# Minibinder variants against a Pseudomonadota acyltransferase

The target is an acyltransferase from Pseudomonadota.

Target sequence (possibly a single domain): MSRWILKMLGWQIINELPDDKKYMLIVAPHTSNWDFVYGLLAKWAVGLKVNFLGKDSLFKSPFGWWFKALGGIPVYRDQKLNMVEQMVQQFEQRNHLILAMSPEGTRSRLKYWKSGFYHIACGAGVPIVMATLNFAEKQIKLGGRFVPKGDVVKDMNKIRAFYTGIEGKKPQNQGPIRLKIEDIDKKNC

Starting binder sequence: ESPAEILARQIKEAIEEAEKPGLSKEEFKEILRKFLPIYKQLVKKGFAPEFFGMLADLVEDVLEEDDEKIFKALLHVFVMMQKEVDAN

Computed backbone of the complex, before any changes:
């Protein structure tokens, strides 16, 4: 059904997802709230079960059960472990975990991507897999699996190559594909 | 009855309406118009404000949308989210 819906909208999916049971899935560009709609259609179309992060307050609301049922994993602010450490622990405790993150964090143009996805993947020893939402070509591409080696500039070059030429729904809101740690420190694994 | 409990009941009713065959674009928009002030209320009260803020903004965009294919896609997303919740 979701595959047919995407086809009706003129979208195609290039599904090159790996068979790994655990990986970090990054989704970019993230420039509009419509990315939520197309991301959900894509995951259902390929049958991918994904988890996402949420602040613990999301799960304390009366709808906390709803977010958990959709794959939400709470991040606790008052724990000894920071967000990265908590998610590394989640990868260690589970036989299957595909954690989806949007490294841009917002739909507006920022100078840097957030680095949490990178530190989680490095700390957990899991591959990074990439998803594009290409509104210019109406194409969703899933793939590009690589294992980060700890040279952040080289690892980020692989990400930049995968996203070359990709335009979101609001391209003016796309920022550079760059981590702040690329400017300061090259060893992070 | 809290605003979150009101929303939960209204979501359940809207899901039942949305699963009916022949729901029109205009009928779907009327359902969404009922939710918009509730989403804004939840944001003000601090109930998952980032999520409900995103939903409120998306609903405003949808209410300006006129493409029937887009409405079929949105209805499918609405129903599928509930099915995923029910399965888990």

All structures and binding outcomes here are predicted rather than measured.

Round 1. A4L, in the binder's first helix, leaves predicted binding about the same. Alanine rests against target P62, and leucine does likewise. The longer side chain fits but finds no new partner, so the starting sequence remains the working design.

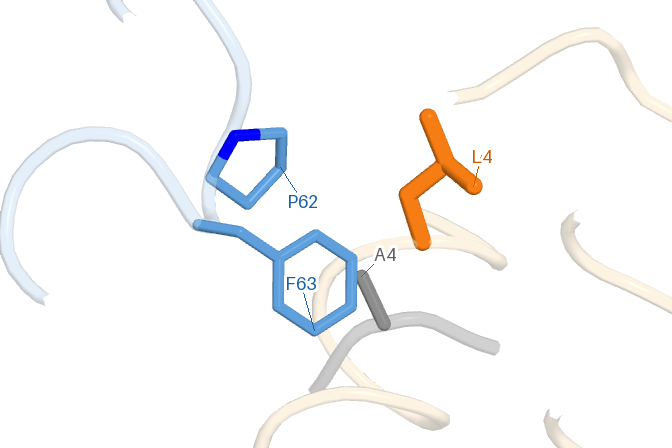
A4L beside target P62 and F63, with the old side chain in gray, the new one in orange and target residues in blue. Only one of the repeated predictions is pictured each time, with dashes for its possible hydrogen bonds; some don't hold up in repeat predictions, and the text doesn't count them.

Round 2. With E50D in helix 3, predicted binding is essentially unchanged. Glutamate forms a salt bridge with target K55 that the shorter aspartate loses, while binder E5 gains a contact with target P62. The bridge may contribute little, or the new contact may offset its loss. E50 stays.

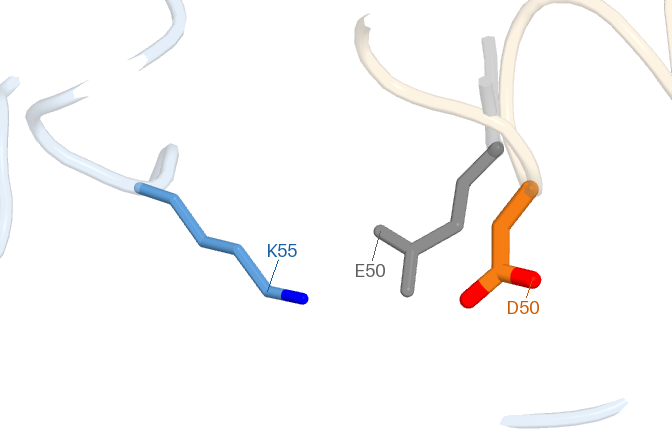
E50D and target K55.

Round 3. E84Y in helix 4 makes predicted binding weaker. Glutamate forms a salt bridge with target K43, hydrogen-bonds to target W44 and lies against target L70. Tyrosine keeps the L70 contact and hydrogen-bonds to K43, but loses the charge pairing and the bond to W44. Binder N88 also loses its hydrogen bond to the backbone of target A69, suggesting that the bulky ring unsettles this polar cluster. The edit is dropped.

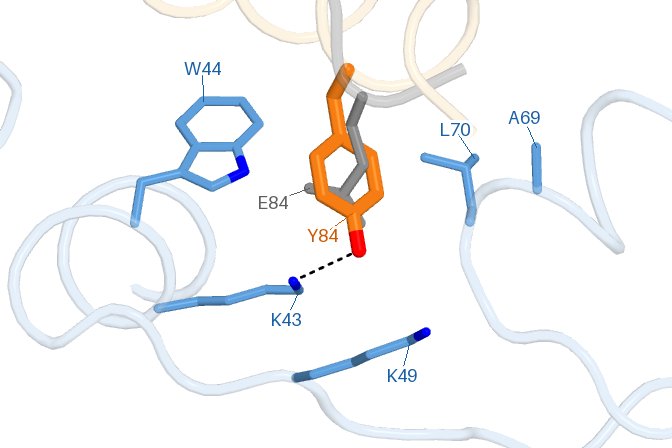
E84Y among target K43, W44, K49, A69 and L70.

Round 4. E64K reverses a charge on helix 3, and predicted binding holds level. Neither side chain makes a lasting contact with the target, which probably explains the indifference. The working design keeps E64.

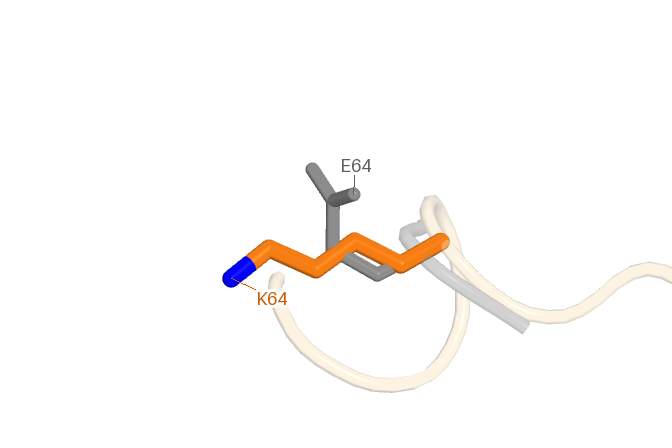
E64K, with no target residue near enough to draw.

Round 5. After D61W in helix 3, predicted binding is much weaker. Aspartate sits against target W34. The variant cannot be placed on the target reliably, so its contacts are unknown. Crowding by the large indole is a plausible cause, though only an inference. D61 is retained.

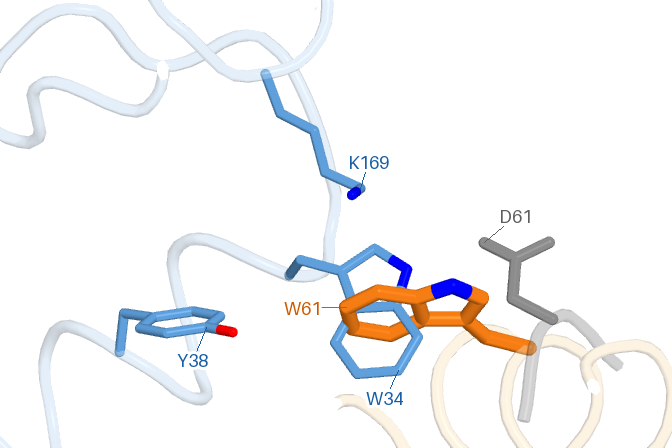
D61W laid onto the earlier design's pose, near target W34, Y38 and K169.

Round 6. F47Y, in the loop before helix 3, has no clear effect on predicted binding. Phenylalanine leans on target S61, whereas tyrosine only grazes target S61, P62 and F63. Binder A8 and I11 also lose contact with target F63. This patch seems to tolerate some loosening, and F47 stays.

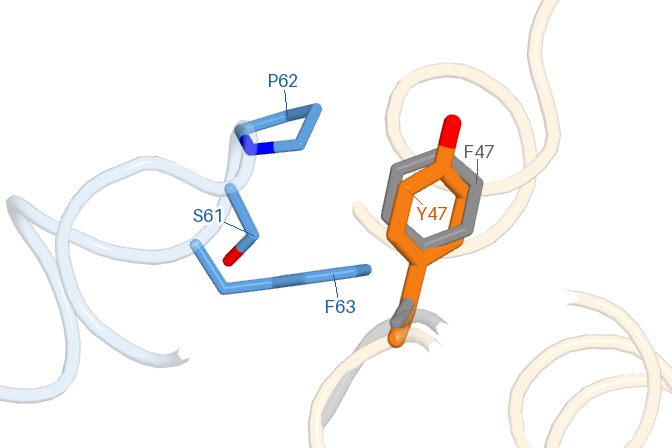
F47Y next to target S61, P62 and F63.

Round 7. F52V in helix 3 gives much weaker predicted binding. The phenylalanine ring meets target F63, but valine has no stable target contact. The losses spread: binder A8 parts from target F63, binder F51 from target F36, and binder M54 from target N33. The ring probably helps seat the surrounding surface in a way that a short, branched side chain cannot. The working design keeps F52.

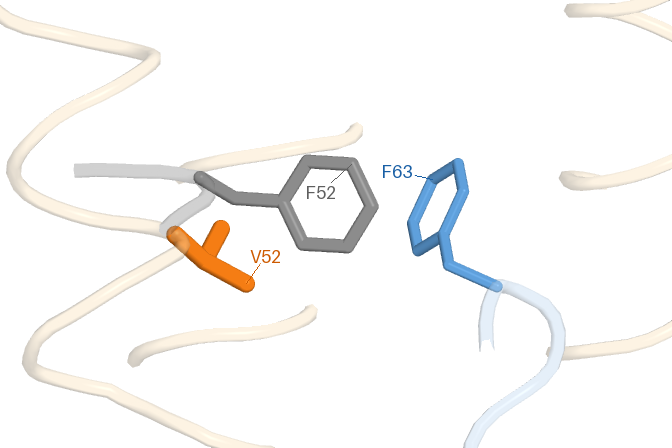
F52V and target F63.

Round 8. With M80Q in helix 4, predicted binding is much stronger. Both side chains lie against target W44, so the local contact does not explain the result. Elsewhere, binder L55, E65 and V77 gain contacts with target F36, W34 and V37, respectively. Binder I11 eases away from target F63, and binder L74 from target W34 and V37. Replacing methionine may let the helices settle differently on the target. M80Q enters the working design.

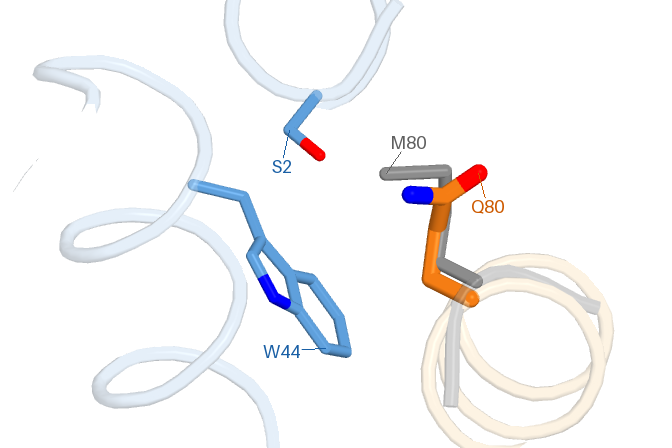
M80Q near target S2 and W44.

Round 9. V62A in helix 3 yields stronger predicted binding. Alanine touches target W34 as valine does, and neighbouring binder D61 now hydrogen-bonds to that tryptophan. The contacts of binder E65 with target W34 and binder V77 with target V37 disappear. The smaller side chain may give the indole room to present its NH to the aspartate. V62A is carried forward alongside M80Q.

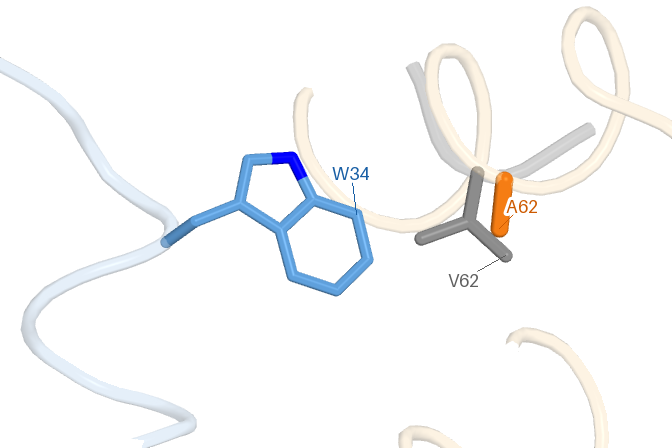
V62A beside target W34.

Round 10. I70F in helix 4 leaves predicted binding comparable to that of the working design. Isoleucine contacts target W34, while phenylalanine keeps that contact and also reaches target L9. Binder L74 returns to target W34 as well. The added hydrophobic contact brings no evident benefit, and I70 stays.

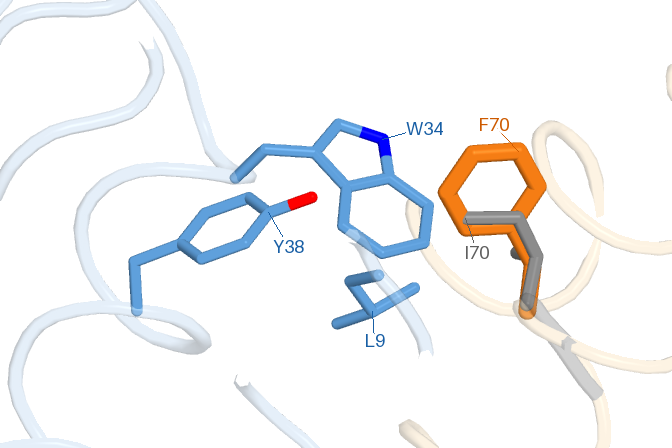
I70F with target L9, W34 and Y38.

Round 11. After M54L in helix 3, predicted binding is much as before. Methionine and leucine both sit against target N33 and F36, suggesting that either medium-sized nonpolar side chain can fill this space. The edit is not adopted.

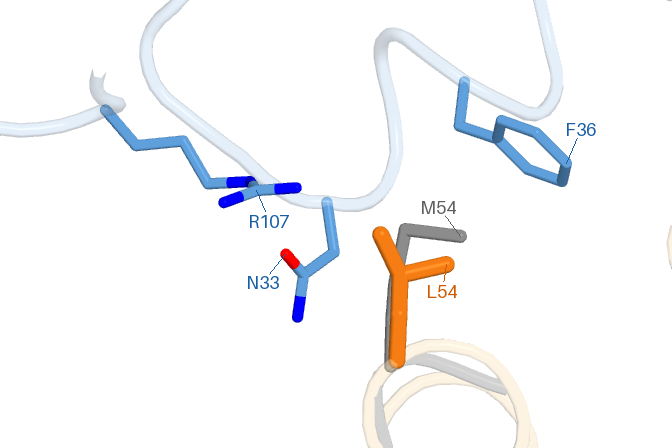
M54L near target N33, F36 and R107.

Round 12. K72G in helix 4 makes no appreciable difference to predicted binding. Lysine rests on target M8, and glycine, lacking a side chain, gives up that contact. It appears dispensable, perhaps because binder K69 also touches target M8. The working design retains K72.

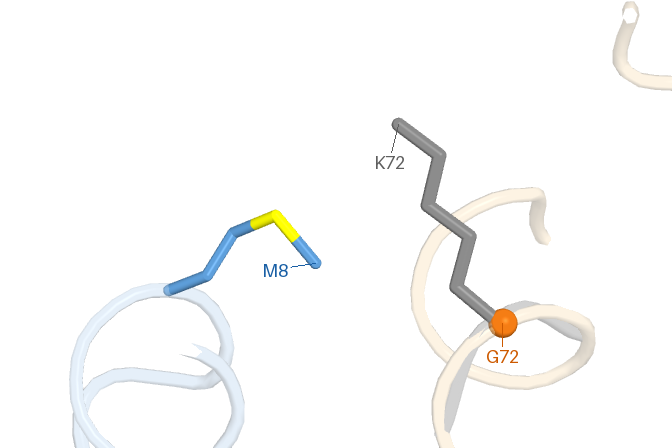
K72G and target M8.

Round 13. E84D shortens an acidic side chain on helix 4, and predicted binding stays about even. Aspartate keeps the hydrogen bond to target W44 but loses the salt bridge to target K43 and the contact with target L70. Set beside E84Y, this suggests that bonding to W44, or simply avoiding a bulky ring, matters more than the salt bridge. E84 stays.

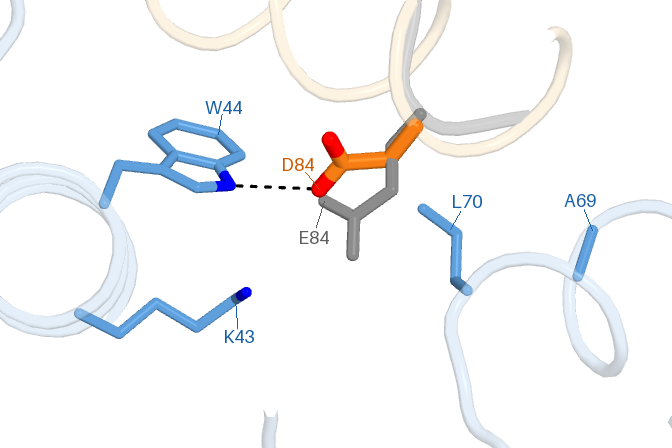
E84D among target K43, W44, A69 and L70.

Round 14. With I11F in helix 1, predicted binding is effectively the same. Isoleucine only brushes target F63 in the working design, and phenylalanine is similarly marginal against target W66. Binder Q82 gains a hydrogen bond to target W66, while binder F52 loses its contact with target F63. These shifts may cancel, and they suggest that the cost of F52V goes beyond the F63 contact alone. I11 is kept.

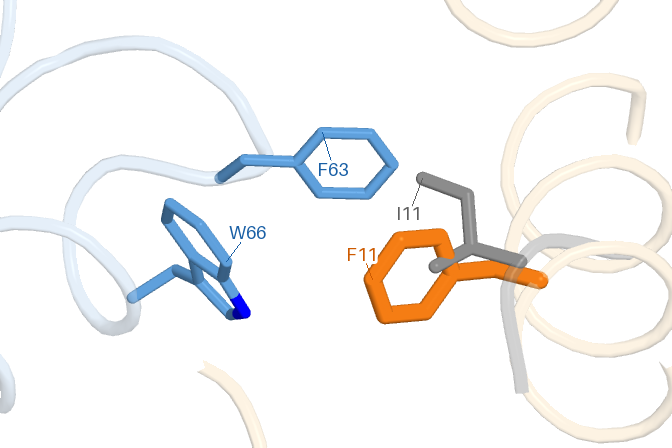
I11F near target F63 and W66.

Round 15. V85L, near the end of helix 4, produces similar predicted binding. Valine nestles among target W65, W66, A69 and L70. Leucine keeps all but A69, and binder E84 adds a close contact with target W44. This hydrophobic patch seems to accept either aliphatic side chain, and the working design continues with V85.

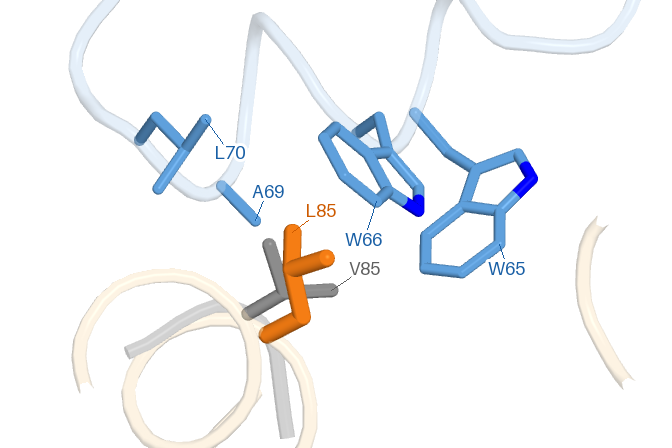
V85L among target W65, W66, A69 and L70.

Round 16. F51W in helix 3 makes predicted binding much weaker. Phenylalanine fits against target F36, W66 and F67. Tryptophan keeps F36 and F67 but trades W66 for the target's own F52. Binder L7, F47 and P49 gain contacts with target F63, S61 and L58, respectively. However, binder F52 leaves target F63, and binder D61 loses both its hydrogen bond and its packing with target W34. The larger ring probably shifts the binder enough to disturb distant contacts. The edit is discarded.

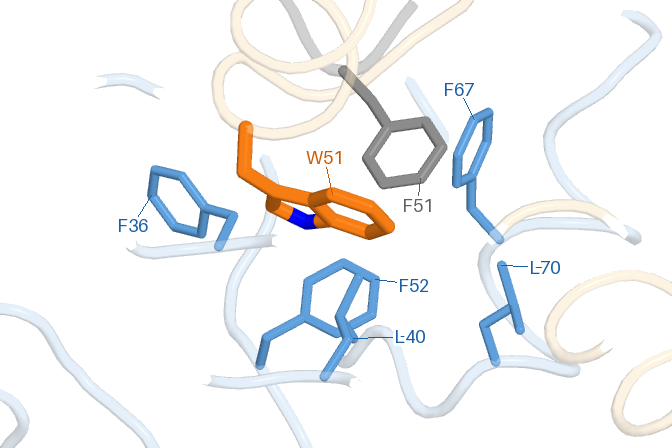
F51W with the old binder laid onto the new pose, among target F36, L40, F52, F67 and L70.

Round 17. Q80A in helix 4 leaves predicted binding about where it is. Alanine touches target W44 just as glutamine does. The amide therefore seems unnecessary, and the gain from M80Q more likely comes from removing methionine. Q80 remains.

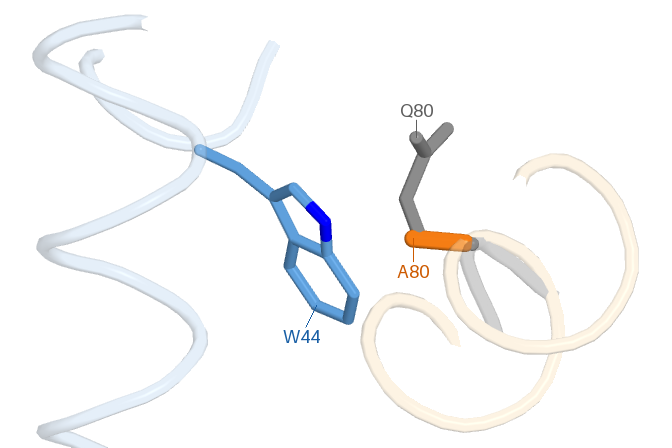
Q80A beside target W44.

The best design overall carries M80Q and V62A. Its predicted binding is much stronger than that of the starting design, and its interface is modelled with confidence.

Final binder sequence: ESPAEILARQIKEAIEEAEKPGLSKEEFKEILRKFLPIYKQLVKKGFAPEFFGMLADLVEDALEEDDEKIFKALLHVFVQMQKEVDAN

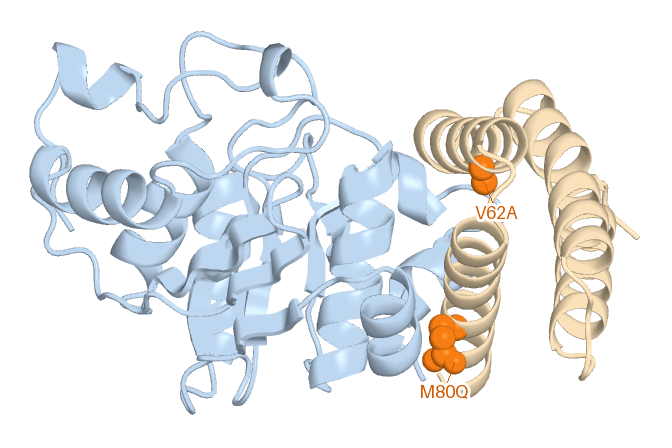
The whole final complex, with the target in pale blue, the binder in pale orange and the side chains that differ from the start as orange spheres.

Against this target, the predictions favor a largely hydrophobic face on binder helices 3 and 4, with closely matched side-chain sizes. Phenylalanine is preferred at binder positions 51 and 52, which together meet target F36, F63, W66 and F67. Around them, binder position 54 accepts methionine or leucine, position 70 isoleucine or phenylalanine, and position 85 valine or leucine. Binder L55, L58, V77 and M81 extend the nonpolar face, and binder H76 hydrogen-bonds to target S2, although no edit tests these residues.

At target W34, the predictions favor a small alanine at binder position 62 beside a hydrogen-bonding aspartate at 61. At target W44, they favor glutamine or alanine over methionine at binder position 80, together with glutamate or aspartate at 84 to accept a hydrogen bond. They argue against tryptophan at binder positions 51 and 61, tyrosine at 84 and valine at 52. Larger side chains at binder positions 4, 11 and 47 offer no predicted advantage, so fit around the target's aromatic residues appears to matter more than added bulk.